Designing a nanobody against an ant pheromone-binding protein

The target was the pheromone-binding protein Gp-9-like isoform X1 from Wasmannia auropunctata.

Target sequence: MSKTDVQICFNKTNVNLTDLMMMDQLVNDEVQTASINNSALKVSCLFACLLQKKGLMVGTNINVERMKEEMDNKSHLNTKDIAVRNNILDICIDRVKSKTNECDVILKLVLCVIAETKRYHKSIIR

Starting nanobody, numbered sequentially: QVQLVESGGGVVQPGRSLRLSCAASGSDVYILIMGWYRQAPGKQRELVASIVTDNGKTNYADSVKGRFTISRDNSKNTMYLQMNSLKPEDTAVYYCYAYVVNLDFPGLNLVGSYWGQGTQVTVSS

Computed backbone of the complex, before any changes:
């Protein structure tokens, strides 16, 4: 993905720092997830644009198998951690299949991955 | 990975000036926004100023508007905060912040946020 692709997506979605920080706080469990607002949707549109520029998303369809392969090529994770990650992706992709809006698909996917990752970490009690 | 290194903090008297610098380095990233946060003892970390790297658009906290100026050197990945007319309430640890897009991201790891280790600013008589 080129720097030009990023510039196009950033300008197209009109995302600002407030929007990005709100999403970052959501991901880091600093804000209640029950409140989904316009900022979260705008950032999700940015993410959808970036995935489309990389060819990982076409319309509302995400190529999860290619996504897993790309992550594996960049990863030194052990087999267990890879299996956990891939299972969370499979669960969350299945939950968003019926969505017809690409921004909403990504918002729901991000929220699902956050929730499932937290659930997994709680289950192993470190 | 992105590394952010702050400099320019110190102890100054009220009404004086300081200039903070933040040098950013990293590969396979596009820095979307850089900014300064500060945290005083017993307080929440707060945004001071931010700058969009593509178009130079700035944003400031009301408490520093007109006194502080954020800027960036287009030829370097270095951001500055010029702090004028400093007040005791500006005393805090100042953190450089960057929000980036990972150009070679695996899966959903599209973006990242990075923090510097902080530089102390103390304004006292």
């Amino acid at each position: 993905m080129s720097k030009t692709d990023v510039q196009i997506c950033f300008n197209k979605t009109n995302v600002n720092l407030t929007d990005l920080m709100m999403m970052d706080q959501l991901v880091n469990d600093e804000v209640q997830t029950a409140s989904i607002n316009n900022s979260a949707l705008k950032v999700s549109c940015l993410f959808a644009c970036l995935l489309q520029k990389k060819g990982l998303m076409v319309g509302t369809n995400i190529n999860v198998e290619r996504m897993k392969e790309e992550m594996d090529n960049k990863s030194h994770l052990n087999t267990k951690d890879i299996a956990v990650r891939n299972n969370i992706l499979d669960i969350c992709i299945d939950r968003v299949k019926s969505k017809t809006n690409e921004c909403d698909v990504i918002l729901k996917l991000v929220l699902c991955v956050i929730a499932e990752t937290k659930r997994y970490h709680k289950s192993i009690i470190r | 990975q992105v590394q952010l290194v702050e400099s320019g903090g110190g102890v100054v008297q009220p009404g004086r000036s300081l200039r903070l610098s933040c040098a950013a380095s990293g590969s396979d990233v596009y820095i979307l926004i850089m900014g300064w946060y500060r945290q005083a003892p017993g307080k929440q970390r707060e945004l001071v100023a931010s700058i969009v790297t593509d178009n130079g658009k700035t944003n400031y906290a009301d408490s520093v508007k007109g006194r502080f100026t954020i800027s960036r050197d287009n030829s370097k990945n270095t951001m500055y905060l010029q702090m004028n007319s400093l007040k005791p309430e500006d005393t805090a640890v100042y953190y450089c912040y960057a929000y980036v897009v990972n150009l070679d991201f695996p899966g959903l790891n599209l973006v990242g946020s990075y923090w510097g280790q902080g530089t102390q600013v103390t304004v006292s008589s």

Binding was never measured; all structures and outcomes here were computed predictions.

The predicted effect of N102F and S113N on binding was strongly negative. In the binder's CDR3 loop, Asn102 had grazed target Met1 and Ser113 had hydrogen-bonded to target Asp24. The variant could not be placed reliably, so its contacts offered no explanation. The starting design remained the reference, meaning the best design so far.

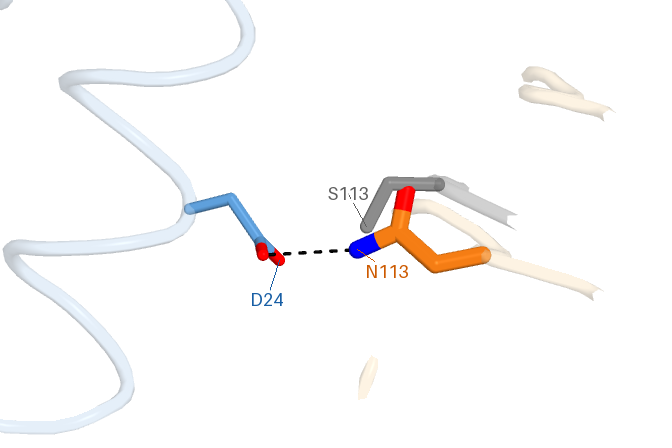
S113N beside target Asp24, with the old side chain gray, the new one orange and target residues blue. Dashes in these pictures mark polar contacts in a single prediction; the text follows the consensus of the predictions, so the two can differ.

Comparing L103I and L110F with the reference, the predicted advantage went to the reference. In CDR3, Leu103 had rested on target Lys3, and Leu110 on target Phe47 and Leu51. Both mutations kept hydrophobic character, so shape may have mattered, but the variant's position was too uncertain to tell.

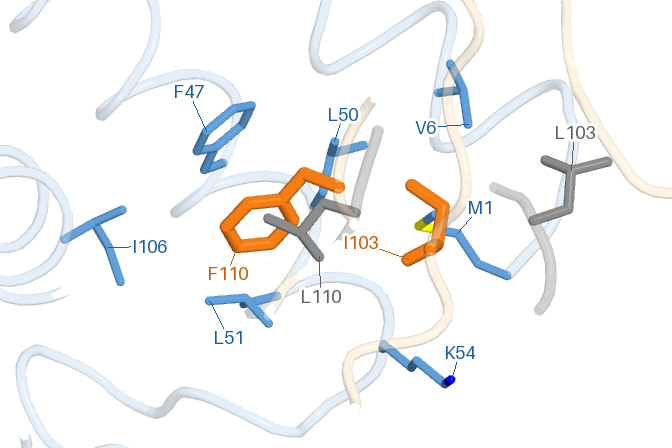
L103I and L110F overlaid on the reference pose, near target Val6, Phe47, Leu50 and Leu51.

Variant F105Y with G107N behaved in the prediction much like the reference and was not kept. CDR3 Phe105 had contacted target Met1, Leu51 and Lys54, whereas tyrosine found no lasting partner. Asn107, like the glycine, only brushed the target. Binder Tyr99 gained packing, which perhaps offset the losses.

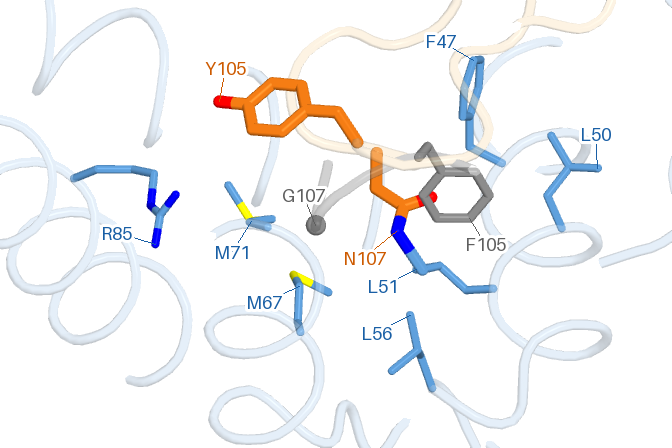
F105Y and G107N among target Phe47, Leu51, Met67 and Met71.

For the P106V and G107Y variant, predicted affinity decreased sharply. CDR3 Pro106 had lain against target Met71, and no dependable pose emerged after the change. Proline restricts the backbone while glycine permits unusual angles, so replacing both may have disrupted a turn.

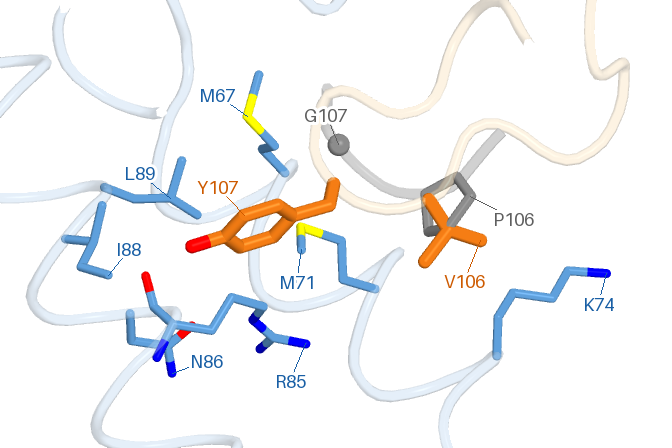
P106V and G107Y overlaid on the reference pose, near target Met67, Met71 and Lys74.

V111I in the binder was expected to raise affinity. CDR3 Val111 had packed against target Phe47, and isoleucine also reached target Leu20 and Leu46, suggesting that its extra carbon filled hydrophobic space between helices. Binder Tyr99 also gained a hydrogen bond to target Asp24. This variant became the reference.

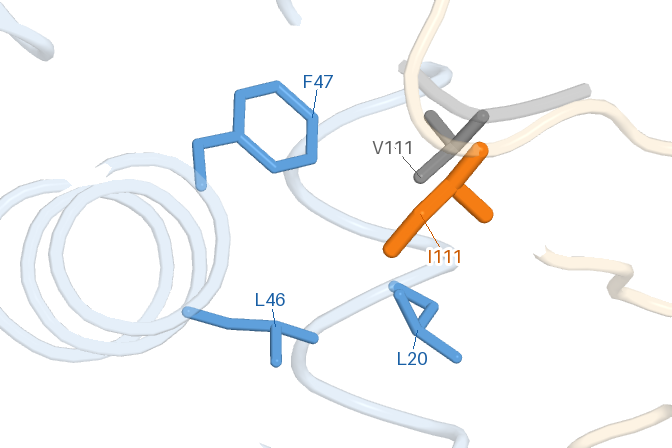
V111I with target Leu20, Leu46 and Phe47.

Modelled binding under D54Q was impaired. CDR2 Asp54 had hydrogen-bonded to target Asn11, whereas the longer, neutral glutamine lay against target Gln7. That packing apparently did not repay the lost bond, and binder Ile111 also lost touch with target Leu20.

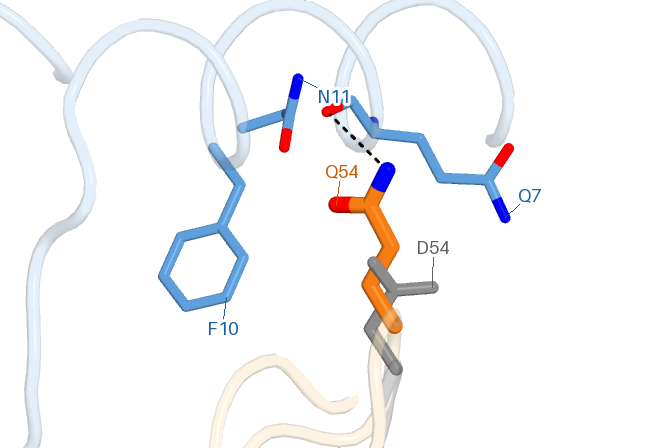
D54Q with target Gln7, Phe10 and Asn11.

The computed effect of Y99N on binding was negative. CDR3 Tyr99 had spanned target Leu17, Leu20 and Asp24, hydrogen-bonding to the last. Asparagine retained only Leu20. It was probably too short to cover the leucines and also reach the carboxylate, as a ring tipped with a hydroxyl could.

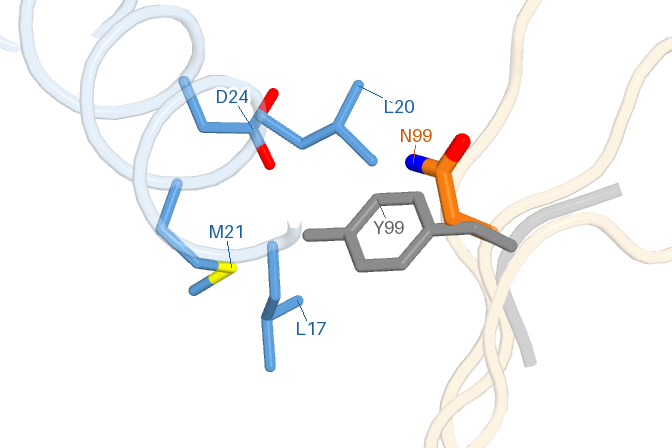
Y99N with target Leu17, Leu20, Met21 and Asp24.

With V29F, D54Q and G112A set against the reference, predicted binding favored the variant. Binder Gln54 again packed against target Gln7, but this time preserved the hydrogen bond to target Asn11. CDR1 residue 29 still only skimmed target Lys3, and CDR3 residue 112 had no stable contact in either form. Since D54Q alone had hurt, its companions may have helped indirectly through loop shape. All three mutations entered the new reference.

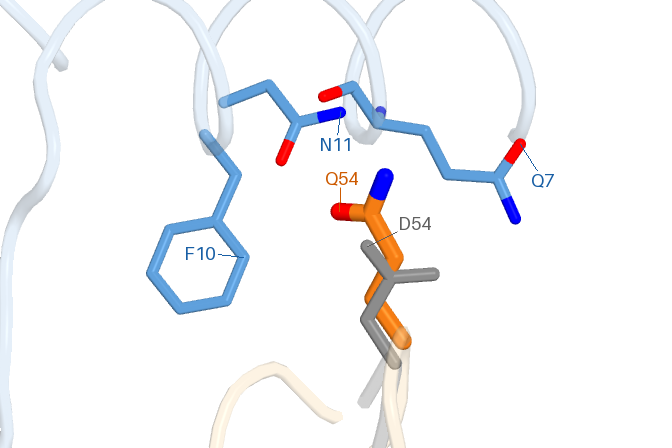
D54Q in the combined variant, with target Gln7, Phe10 and Asn11.

Variant S50D was modelled as roughly equivalent to the reference. CDR2 Ser50 had been at the margin of target Leu17, and aspartate made fuller contact. A carboxylate is a poor partner for leucine, which may explain why this brought no benefit. Serine stayed.

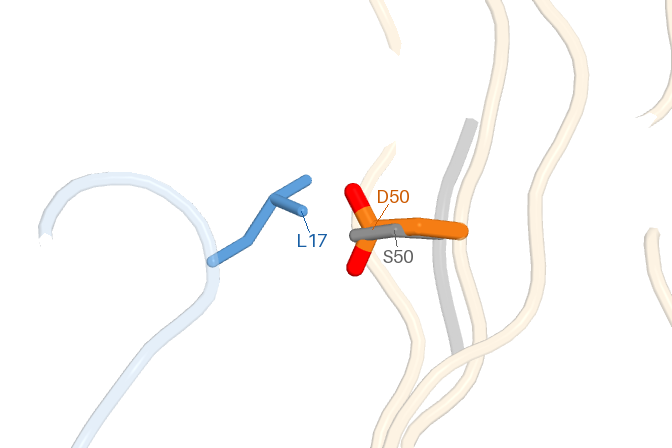
S50D beside target Leu17.

The L32I, L103F and D104V variant's predicted affinity fell steeply. CDR1 Leu32 had packed against target Phe10, while CDR3 Leu103 had met target Lys3 and Asp104 had formed a salt bridge with target Lys74. Valine could not supply that charge, but with simultaneous changes and no trustworthy pose, the cause remained open.

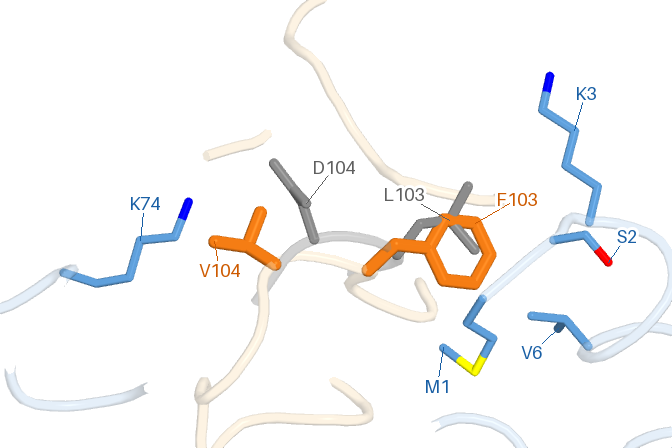
L103F and D104V overlaid on the reference pose, near target Lys3, Val6 and Lys74.

L32I, L103A and S113K together were expected to lower affinity. Binder Ile32 still met target Phe10, and Lys113 gained a salt bridge to target Asp24. However, the short Ala103 no longer packed against target Lys3, and binder Tyr99, Leu108 and Ile111 each lost some packing. The new charge pair seemingly could not compensate.

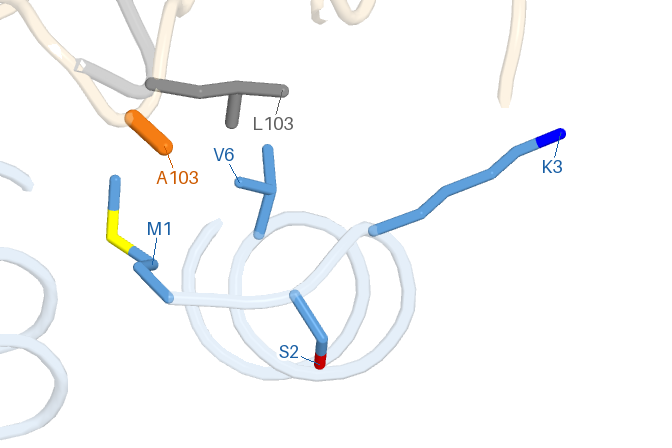
L103A with target Met1, Ser2, Lys3 and Val6.

Predicted binding under L108G was severely impaired. CDR3 Leu108 had nestled against target Phe47 and Val113, while glycine held no steady contact. The binder shifted, and its Ile33 and Val52 both left target Phe10. Lost hydrophobic bulk and a looser backbone were both plausible causes.

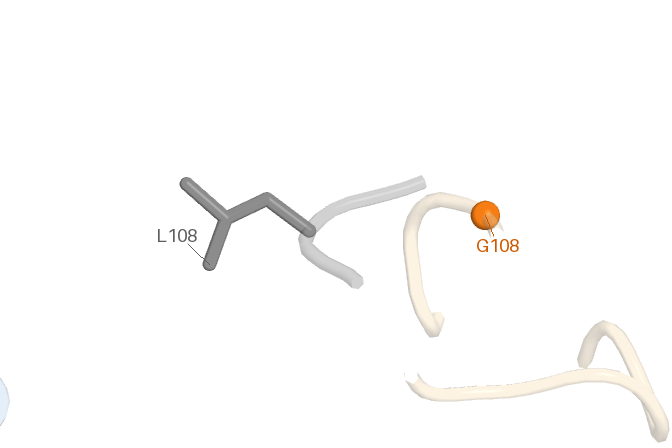
L108G, with the old binder overlaid on the new pose and no target residue near enough to draw.

The modelled effect of I33L and P106T on binding was strongly negative. CDR1 Ile33 had touched target Phe10, Asn16, Leu17 and Leu20, but leucine kept only Leu17. Binder Pro106 had packed against target Glu70 and Met71, whereas threonine scarcely reached Met71. The binder moved, taking its Tyr30 off target Lys3 and Gln7. Either mutation could have been responsible.

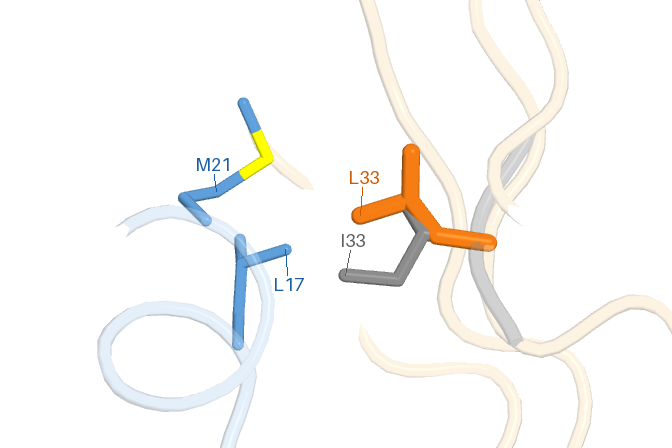
I33L near target Leu17 and Met21, with the old binder overlaid on the new pose.

Between Y30W and the reference, predicted binding favored the reference. Both aromatic side chains at this CDR1 position lay along target Lys3, Val6 and Gln7, so local contacts did not explain the result. Binder Ile33 lost target Phe10, hinting that the larger ring disturbed its neighbors.

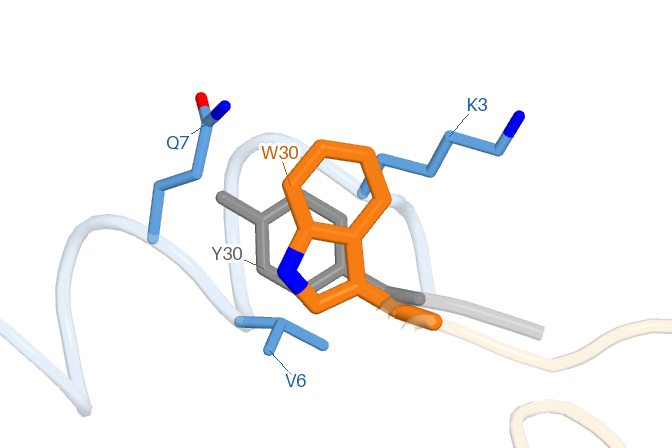
Y30W with target Lys3, Val6 and Gln7.

Variant F105D with L108P behaved as an improved binder in the prediction. In CDR3, Phe105 had by then only grazed target Lys54, whereas Asp105 and nearby Leu103 both made backbone hydrogen bonds to it. Binder residue 108 exchanged target Phe47 and Val113 for Met71. Aspartate may have suited the lysine's positive charge, and proline, unlike the earlier glycine, may have stiffened the loop while offering a nonpolar surface. Neither was tested alone, and both joined the reference.

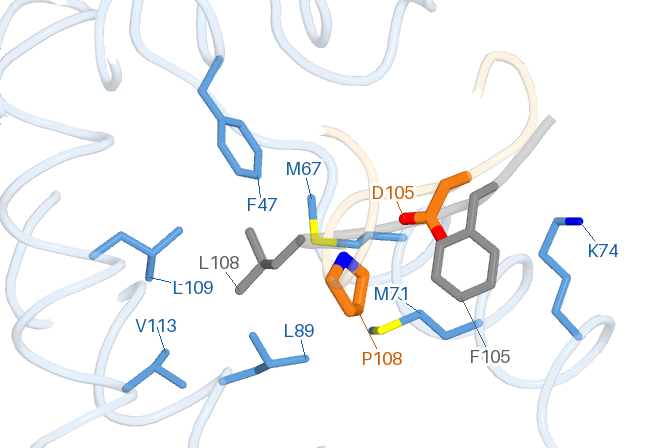
F105D and L108P with target Phe47, Met67, Met71, Lys74 and Val113.

The L32P and D104N variant's computed affinity decreased. Binder Pro32 still touched target Phe10, although Val52 in the binder no longer did. At binder position 104, the salt bridge to target Lys74 gave way to a backbone hydrogen bond. The missing charge, proline's constraint on CDR1, or both could have caused the decline.

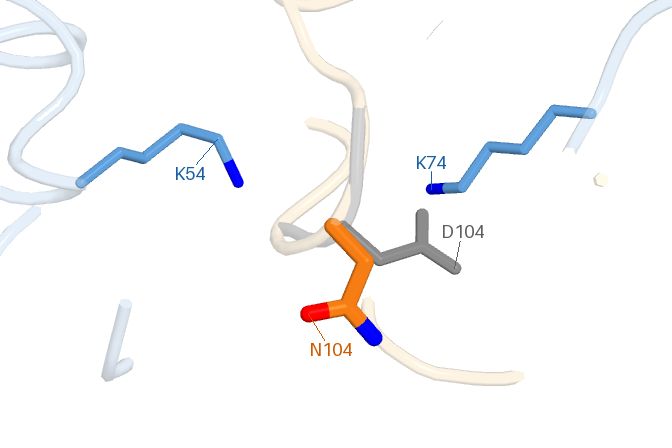
D104N with target Lys54 and Lys74.

F29I, Y30R and S50G were expected to lower affinity greatly. Binder Phe29 and Ser50 had made only glancing contacts, while Tyr30 had packed along target Lys3, Val6 and Gln7. Arginine would have replaced that ring with a positive charge near a lysine, but no reliable pose was available to support this explanation.

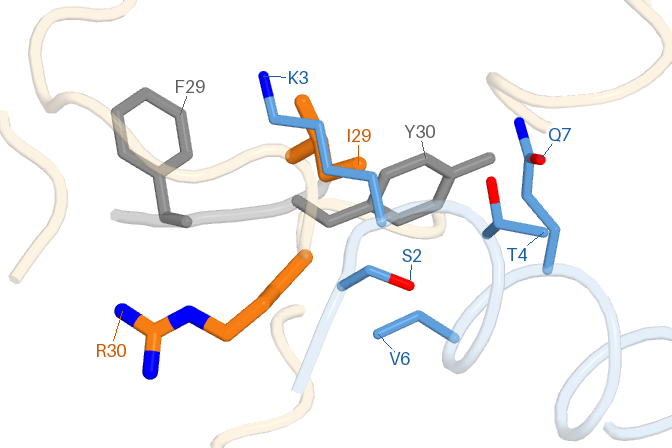
Y30R and F29I overlaid on the reference pose, near target Lys3, Val6 and Gln7.

The best design overall carried V29F, D54Q, F105D, L108P, V111I and G112A. It was predicted to bind far better than the start, with a confidently modelled interface.

Final sequence: QVQLVESGGGVVQPGRSLRLSCAASGSDFYILIMGWYRQAPGKQRELVASIVTQNGKTNYADSVKGRFTISRDNSKNTMYLQMNSLKPEDTAVYYCYAYVVNLDDPGPNLIASYWGQGTQVTVSS

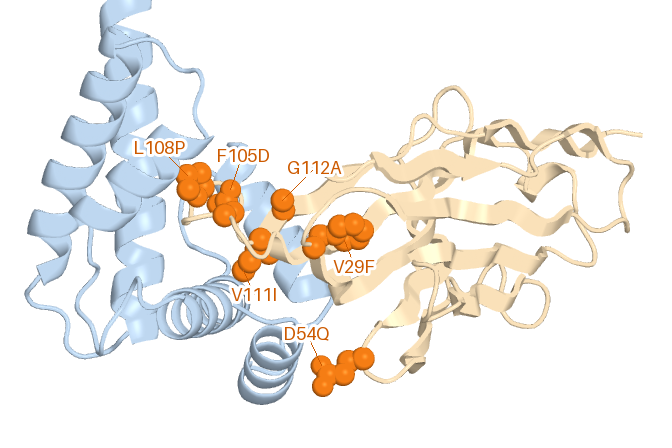
The final complex, with the target pale blue, the binder pale orange and side chains that differ from the start as orange spheres.

The predictions favored a binder that covered the target's hydrophobic helical surfaces with closely fitted side chains. In CDR3, this meant Leu110 and Ile111 around target Phe47, with isoleucine preferred to valine at 111, and Tyr99 stretching from target Leu17 to Asp24. Binder Tyr30 suited the first helix better than tryptophan, and the binder's aliphatic Leu32, Ile33 and Val52 gathered around target Phe10.

The favored polar contacts were a hydrogen bond from binder position 54 to target Asn11, another from binder Ser113 to target Asp24, and an acidic residue at binder position 104 facing target Lys74. The CDR3 tip did best with Leu103, Asp105, Pro106, Gly107 and Pro108, although most evidence there came from combined mutations. The predictions argued against glycine at 108, against a short polar side chain at 99, and, more tentatively, against removing the charge at 104 or the proline at 106, or trading established packing for a new salt bridge.